Student: What surface does this minibinder cover on its target, the translationally-controlled tumor protein homolog from Diadema?

Tutor: A mostly helical face, where hydrophobic side chains lie among many lysines, together with neighbouring loops that offer a nonpolar patch and an acidic one. All structures and binding outcomes here come from computation, with nothing measured at the bench.

Student: The target sequence is: MIVYKDIFSGDELFSDAFKIETIGEGLLIRIHGKRITESNDIDDSMIGGNASAEEAAEGLDDSSVTGIDVVMKARMTEVAPFTLKQYKKLIKPYLKRVMDARKEELARLKEEGQTEKAEQLEAELQNFKDHMSSVLEEHILKPFEEKAFAFYQLESNNEEAMIPLMYYPDGETRPYMYFFKLGMKEEKF

The starting binder is: SPEEGLTDDERFLYELQILLNEPGEEITPNGVSPNDEKNDAEARAFLRVWREEGPAAAAALAARQ

Predicted complex (target, then binder):
Amino acid sequence: MIVYKDIFSGDELFSDAFKIETIGEGLLIRIHGKRITESNDIDDSMIGGNASAEEAAEGLDDSSVTGIDVVMKARMTEVAPFTLKQYKKLIKPYLKRVMDARKEELARLKEEGQTEKAEQLEAELQNFKDHMSSVLEEHILKPFEEKAFAFYQLESNNEEAMIPLMYYPDGETRPYMYFFKLGMKEEKF
Amino acid sequence: SPEEGLTDDERFLYELQILLNEPGEEITPNGVSPNDEKNDAEARAFLRVWREEGPAAAAALAARQ
């Protein structure tokens, strides 16, 4: 199983249990979300104590949670929608941090003699530098108002981590969620 | 042309600044401007106010920014 984590916070984003689609010259990852309902665990004080049976029974009826699978599994939290102006202020320093972090990683891989990983990262970093601005414009900035994106914080609320985006295509009941490919790292389990 | 002689890093940062800077904001070779810390702090404040005080308070803060 491969788990994908934010390179800055280490928070989980998703795993290869999801269908992973690559768009935007390989710089955006797209996950097709699905609405699910899960039951919550109920602690012993609500069920096993001498608490009122009527109160415990009412709590049991409200124990299920509905949401989008990728969001619930990573314990992401929806934040208030950014305006375009606010998003531009957020994403500029983020993308610079991604470039800087990947340059440092590339230097480390070369120094350690990890030639195959270094060659792959070098190609990915070159592609990022060549295309990330146009990909950002085409998929996010230009359609910003039309797509009416929702935004998410990762589990730790780390302010340096990526902020995934979600939108519903016209006439569809299932959303897409966008992640930045170079802002994530893979861990094999 | 202003792009002539730039490294790939500098070209990326130049393009990013053209796309994302506010009008009148300085273009720099390293992609960092005096406004970046202020802008980052404003975005973080918006997230904190929304989380701690709710959407109405965050909208009021955004209107002042």

How do they fit together?

Tutor: Binder helix 1 lays F12, L13, L16, L19 and L20 against the target's helices. After a loop, helix 2 runs past target K89 and L90 to the target's loops. Each step makes substitutions in the template, meaning the best design so far.

Student: What does E22Q+F46Y do?

Tutor: The predicted effect is positive, and this becomes the template. In the binder's loop, Q22 gives up a salt bridge to target K89 but rests against it and hydrogen-bonds to the target's K85 backbone. In helix 2, Y46 keeps the ring contacts with target A80 and F82, while its added hydroxyl can account for a new bond to the P81 backbone. Either substitution could be responsible.

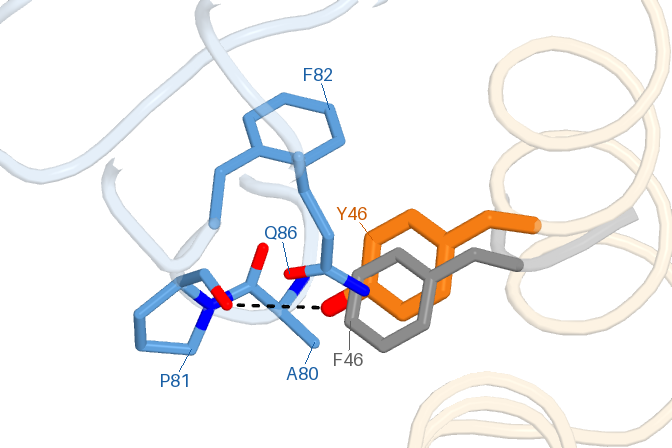
F46Y is shown beside target A80, P81, F82 and Q86, with the old side chain gray, the new one orange and target residues blue. Each close-up shows one of several predicted models, with close polar atoms joined by dashes; the text goes by what most predictions agree on, which may be fewer bonds.

Student: And N21R+A43T?

Tutor: It outperforms the template in silico, so both are carried forward. Binder loop position 21 loses its hydrogen bond to target K92, and the arginine finds no lasting partner, but K92 now meets the binder's L16 and G31 backbone. In helix 2, T43 touches target L90, where alanine touched K89 too. The contacts offer no clear explanation for the gain.

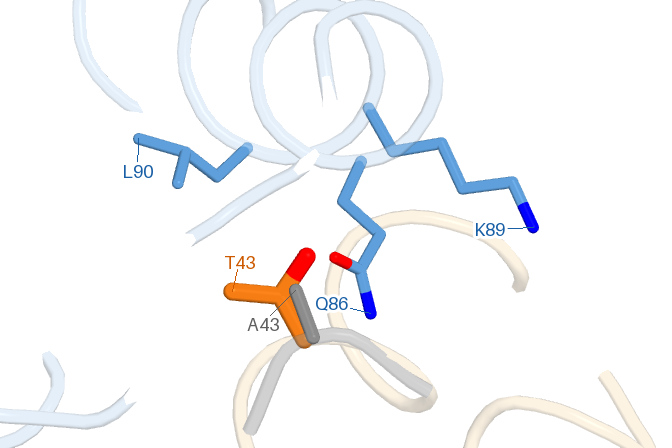
A43T is shown with target Q86, K89 and L90.

Student: How does F12Y+Y46W fare?

Tutor: The calculation disfavors it. In helix 1, Y12 keeps the phenylalanine's contacts and adds a hydrogen bond to the target's L95 backbone. Binder W46 stays on target A80 and F82 but loses Q86 and the bond to P81. The missing hydroxyl at 46 is a plausible cost, though this step cannot separate the substitutions.

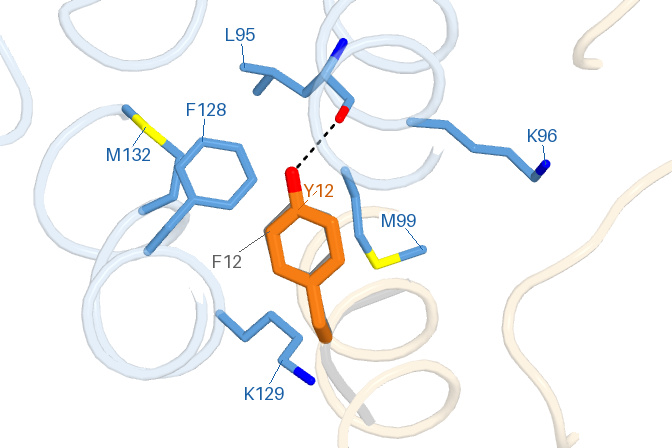
F12Y appears among target L95, M99, F128, K129 and M132.

Student: What about F12K+R44Q?

Tutor: It is predicted to be severely damaging. Binder F12 nestles against target M99, F128 and M132, and lysine abandons that hydrophobic cluster for a salt bridge with D130. In helix 2, Q44 trades salt bridges with target E159 and E160 for a bond to the E159 backbone. The new polar contacts apparently cannot repay those losses.

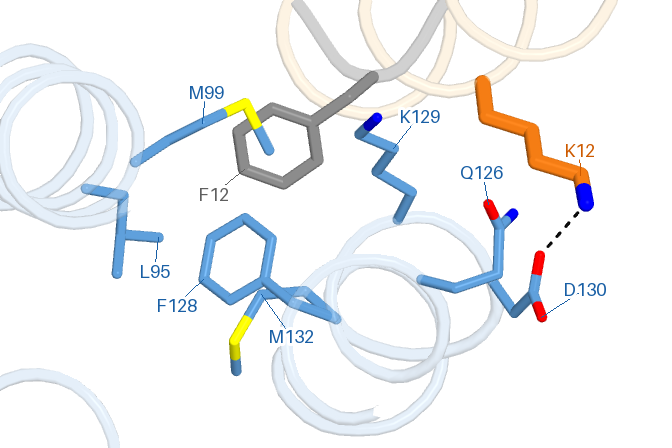
F12K is drawn with target M99, F128, K129, D130 and M132.

Student: What happens with D8W+L16D?

Tutor: The predicted effect is strongly negative. In the template's helix 1, D8 hydrogen-bonds to target Q126, and L16 lies against target K92, L95 and S133. The variant cannot be placed reliably, so its contacts are unknown. Burying a charge where leucine sat is probably costly, but the bulky tryptophan may also matter.

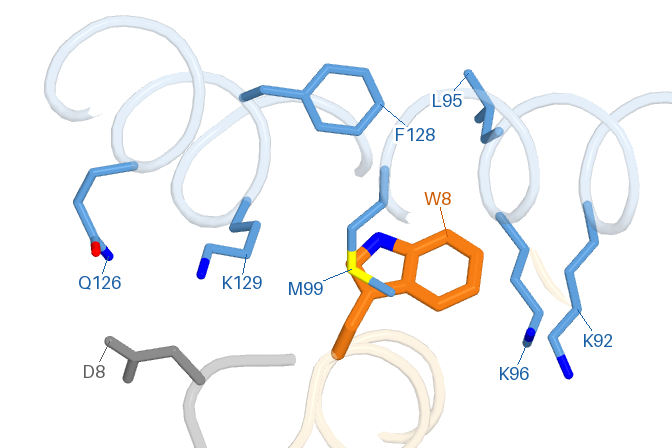
D8W is shown near target M99, Q126, F128 and K129, with the variant laid onto the template's pose.

Student: And L13F+Q22E?

Tutor: That pair underperforms in silico. In helix 1, F13 touches target K96 and M99 just as leucine does, so the ring gains no partner. Returning binder position 22 to glutamate loses the target's K85 backbone bond and the K89 contact, without restoring the original salt bridge. Glutamine's amide can donate a hydrogen bond, which may be why it suits this spot.

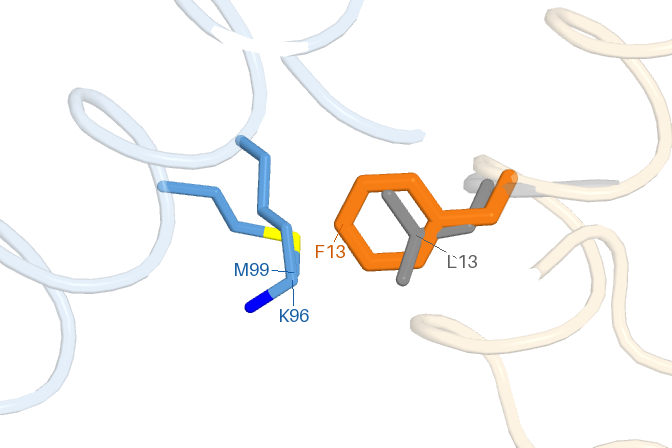
L13F is shown beside target K96 and M99.

Student: How does D9E+L47R compare?

Tutor: It is disfavored by the calculation. In helix 1, the longer E9 keeps a salt bridge to target K103, loses the one to K129 and approaches the like-charged D100. In helix 2, R47 leaves the leucine's nonpolar partners, target V79 and F82, to bond with the backbone of N158 and E159. Binder Y46 also loses its bond to target P81, so the harm could arise at either site.

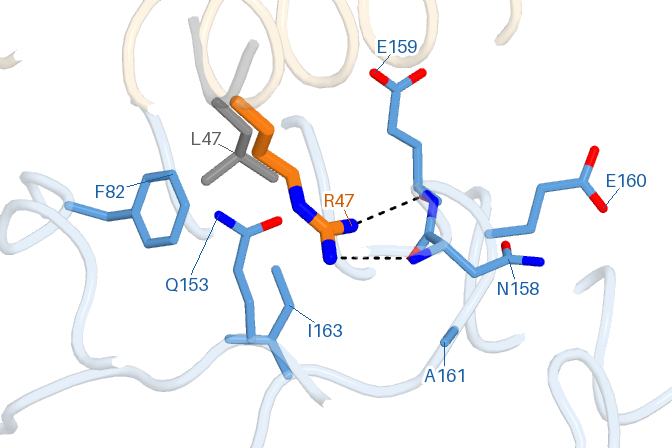
L47R appears with target F82, N158, E159 and I163.

Student: What comes of D9R+D40F?

Tutor: It underperforms by a wide margin in silico. Binder D9 pairs with target K103 and K129, and D40, in helix 2, pairs with target R97. No trustworthy arrangement emerges for the variant, but reversing one charge and removing the other would be expected to spoil the match to this basic surface.

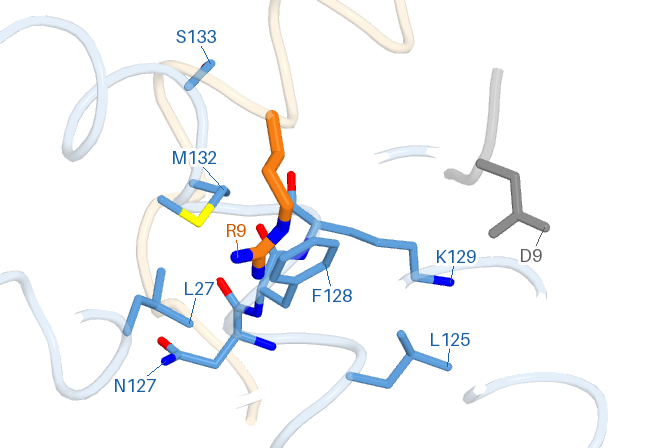
D9R is drawn near target F128, K129 and M132, with the variant superimposed on the template's pose.

Student: And Q17D+N39S?

Tutor: The calculation strongly disfavors it. In helix 1, Q17 only grazes target K92, whereas D17 forms a salt bridge with it. In helix 2, S39 touches target K89 as asparagine does. Binder R44 loses its bridge to target E159, and binder Y46 its contact with target Q86, but these changes hardly explain so large a drop. An added salt bridge guarantees nothing.

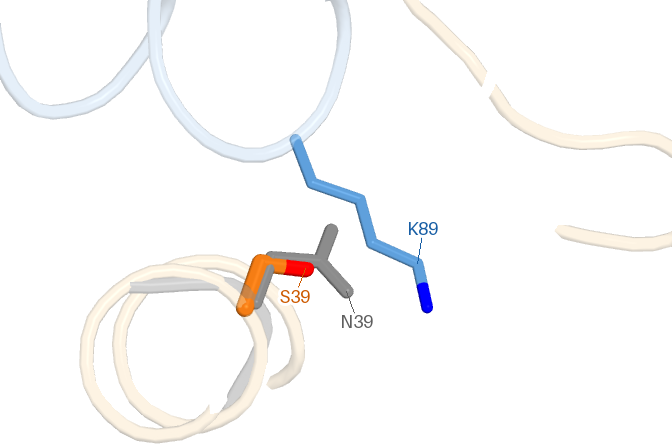
N39S is shown next to target K89.

Student: What is the verdict on L19E+L47M?

Tutor: This step is predicted to be highly damaging. In helix 1, L19 lies against target S133, E137 and L141. Glutamate keeps only E137, which puts two negative charges together. Binder M47 retains target F82 and exchanges V79 for I163. Repulsion and lost packing at position 19 seem the likelier cause, although neither substitution is tested alone.

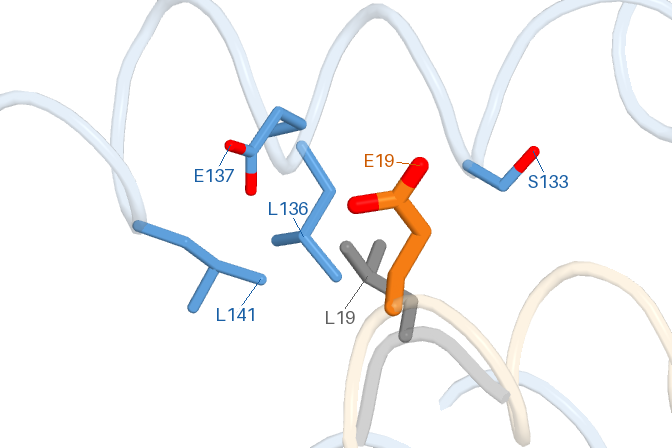
L19E appears among target S133, L136, E137 and L141.

Student: What about R44M+R51Y?

Tutor: Its predicted effect is negative. Binder M44 still touches target E159 and avoids the arginine's closeness to the positive target R97, but it cannot form salt bridges with E159 and E160. Further along helix 2, Y51 keeps a hydrogen bond to target Q153 and loses N157. The acidic loop seems to prefer a positive partner.

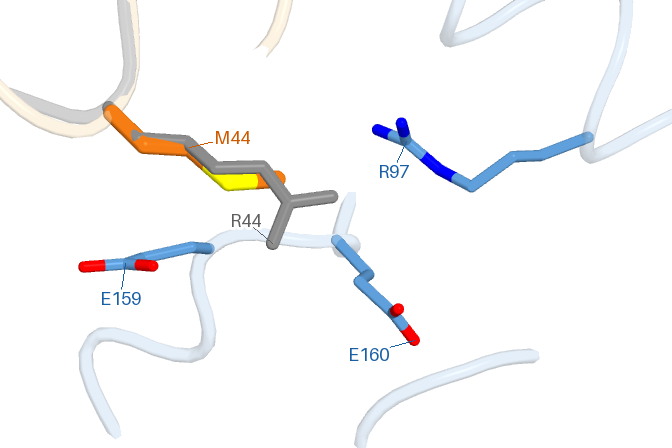
R44M is drawn with target R97, E159 and E160.

Student: How does E15R+V49A fare?

Tutor: It is predicted to be advantageous and becomes the template. In helix 1, position 15 switches its hydrogen bond from target S133 to the backbone of D130, and binder L19 gains contact with target L136. Arginine may suit the neighbourhood of that aspartate. Position 49, in helix 2, has no stable target contact before or after, though alanine generally favors a helix more than valine does and could help indirectly.

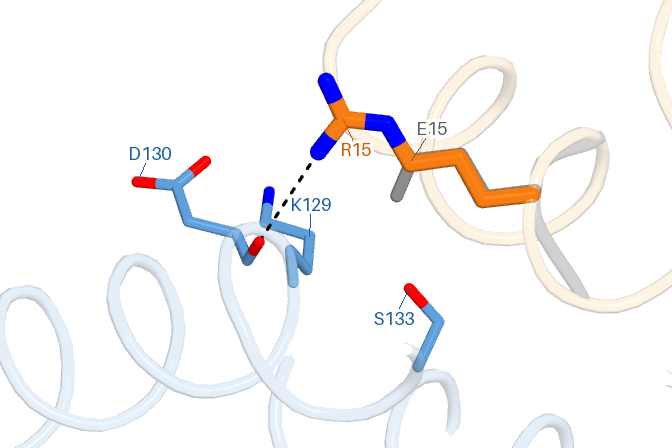
E15R is shown with target K129, D130 and S133.

Student: And Q17L+L19Y?

Tutor: It underperforms the new template in silico. Binder position 17 still only brushes target K92. Binder Y19 gains a backbone hydrogen bond to target K88 but loses L136 and L141, while binder F12 slips off target M132. The larger, more polar ring probably fits this hydrophobic spot less well than leucine.

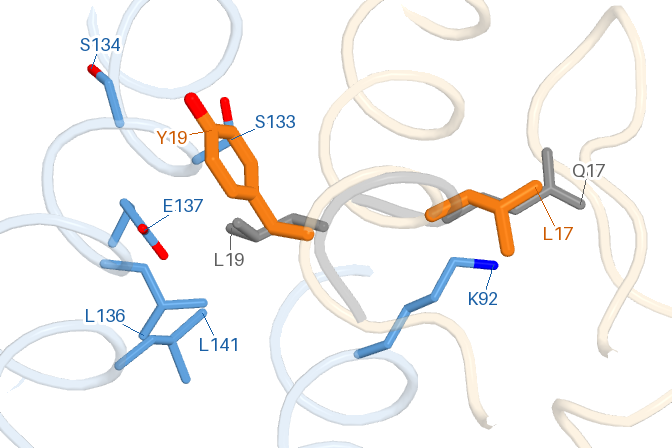
Q17L+L19Y appears with target K92, S133, L136, E137 and L141.

Student: What does L16F+N39W do?

Tutor: The predicted effect is negative. Binder F16 keeps the leucine's partners and adds target M132 and L136, yet binder F12 loses the former, and binder L19 and L20 lose the latter. The ring may simply be displacing its neighbours. Binder W39, for all its bulk, still touches only target K89.

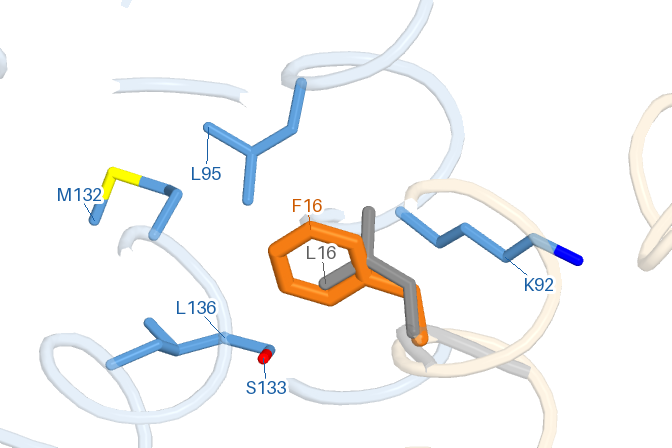
L16F is drawn among target K92, L95, M132, S133 and L136.

Student: What happens with D9G+L16R?

Tutor: It is heavily disfavored by the calculation, and the variant has no dependable placement. Glycine removes the carboxylate that pairs with target K103 and K129 and may loosen helix 1. Arginine brings a charge to where leucine meets target L95, near the positive K92. Both charges tried at binder position 16 accompany large losses, each alongside another substitution.

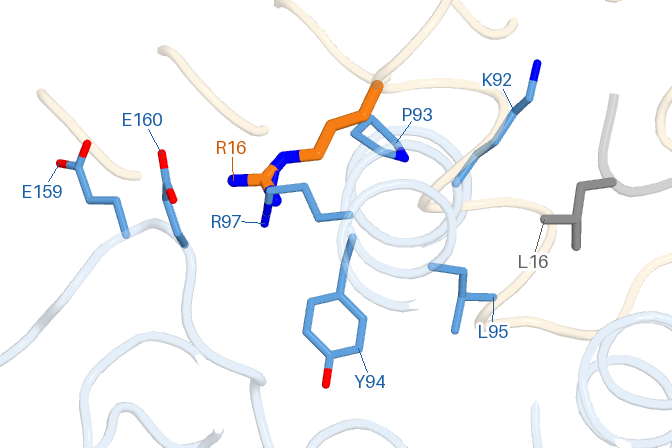
L16R is shown near target K92, P93, L95 and R97, with the variant overlaid on the template's pose.

Student: And R15K+D40S?

Tutor: That pair is predicted to be damaging. Binder K15 keeps the bond to the target's D130 backbone and adds one to that of K129. Binder S40 stays against target P93 but loses the salt bridge to R97, and binder R44 loses its bridge to target E160. The missing charge pairs are a reasonable suspect.

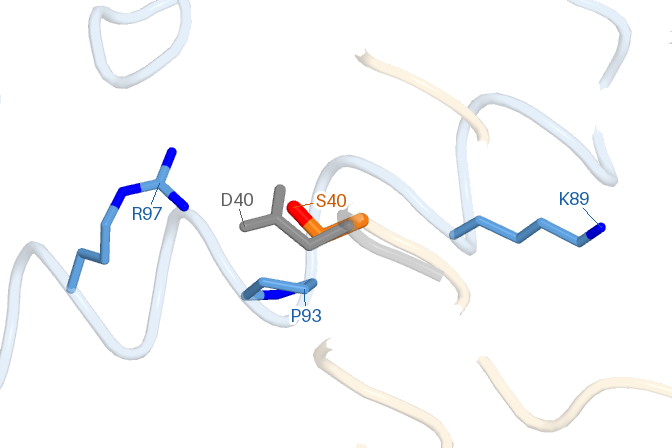
D40S appears beside target K89, P93 and R97.

Student: How does F12Y+E42D compare?

Tutor: It is predicted to be tolerated, with about no change, so the template stays. Binder Y12 preserves the ring's contacts and again bonds to the target's L95 backbone. In helix 2, the shorter D42 keeps the salt bridge to target K89. This hints that Y46W was the liability in F12Y+Y46W, although the templates differ.

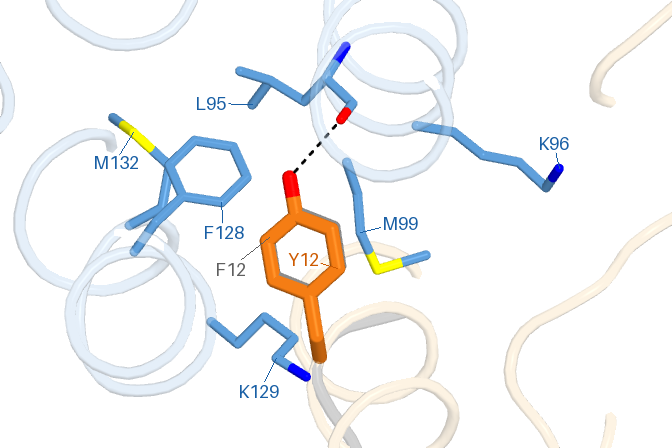
F12Y is shown with target L95, M99, F128, K129 and M132.

Student: Which design comes out best overall?

Tutor: The one carrying E15R+N21R+Q22 in place of E22, along with A43T+F46Y+V49A. It far outperforms the starting binder in silico, and its interface is predicted with confidence.

Its sequence is: SPEEGLTDDERFLYRLQILLRQPGEEITPNGVSPNDEKNDAETRAYLRAWREEGPAAAAALAARQ

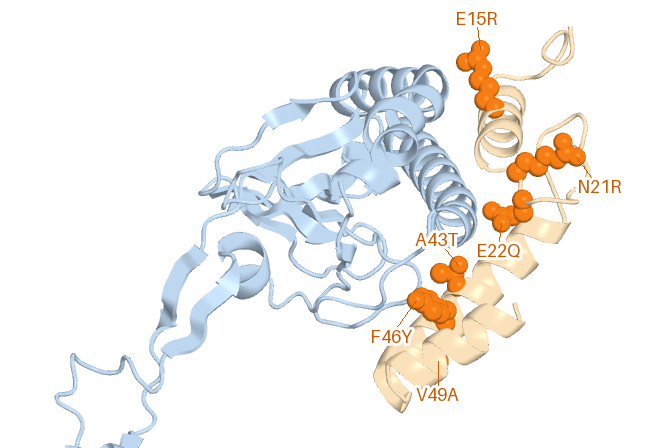
The final complex is shown with the target pale blue, the binder pale orange and the side chains that differ from the start as orange spheres.

Student: So what does this target want from a binder?

Tutor: Because substitutions come in pairs, preferences at single positions are inferences. On helix 1, the predictions favor a hydrophobic stripe: phenylalanine or tyrosine at 12 against target M99, F128 and M132, and leucines at 13, 16 and 19, beside the unvaried L20. In the binder's loop they favor glutamine at 22, bonding to the target's K85 backbone. On helix 2 they favor tyrosine at 46 and leucine at 47, covering the target loop from V79 to F82.

Around this core, they favor matched charges: binder D9 facing target K103 and K129, binder D40 facing target R97, an acid at 42 facing target K89, and binder R44 facing target E159 and E160. Binder R15, bonding to the target's D130 backbone, also belongs to the favored set. They argue against charges at binder positions 12, 16, 19 and 47, bulkier rings in place of the helix 1 leucines or Y46, and giving up established packing or salt bridges for a new polar contact.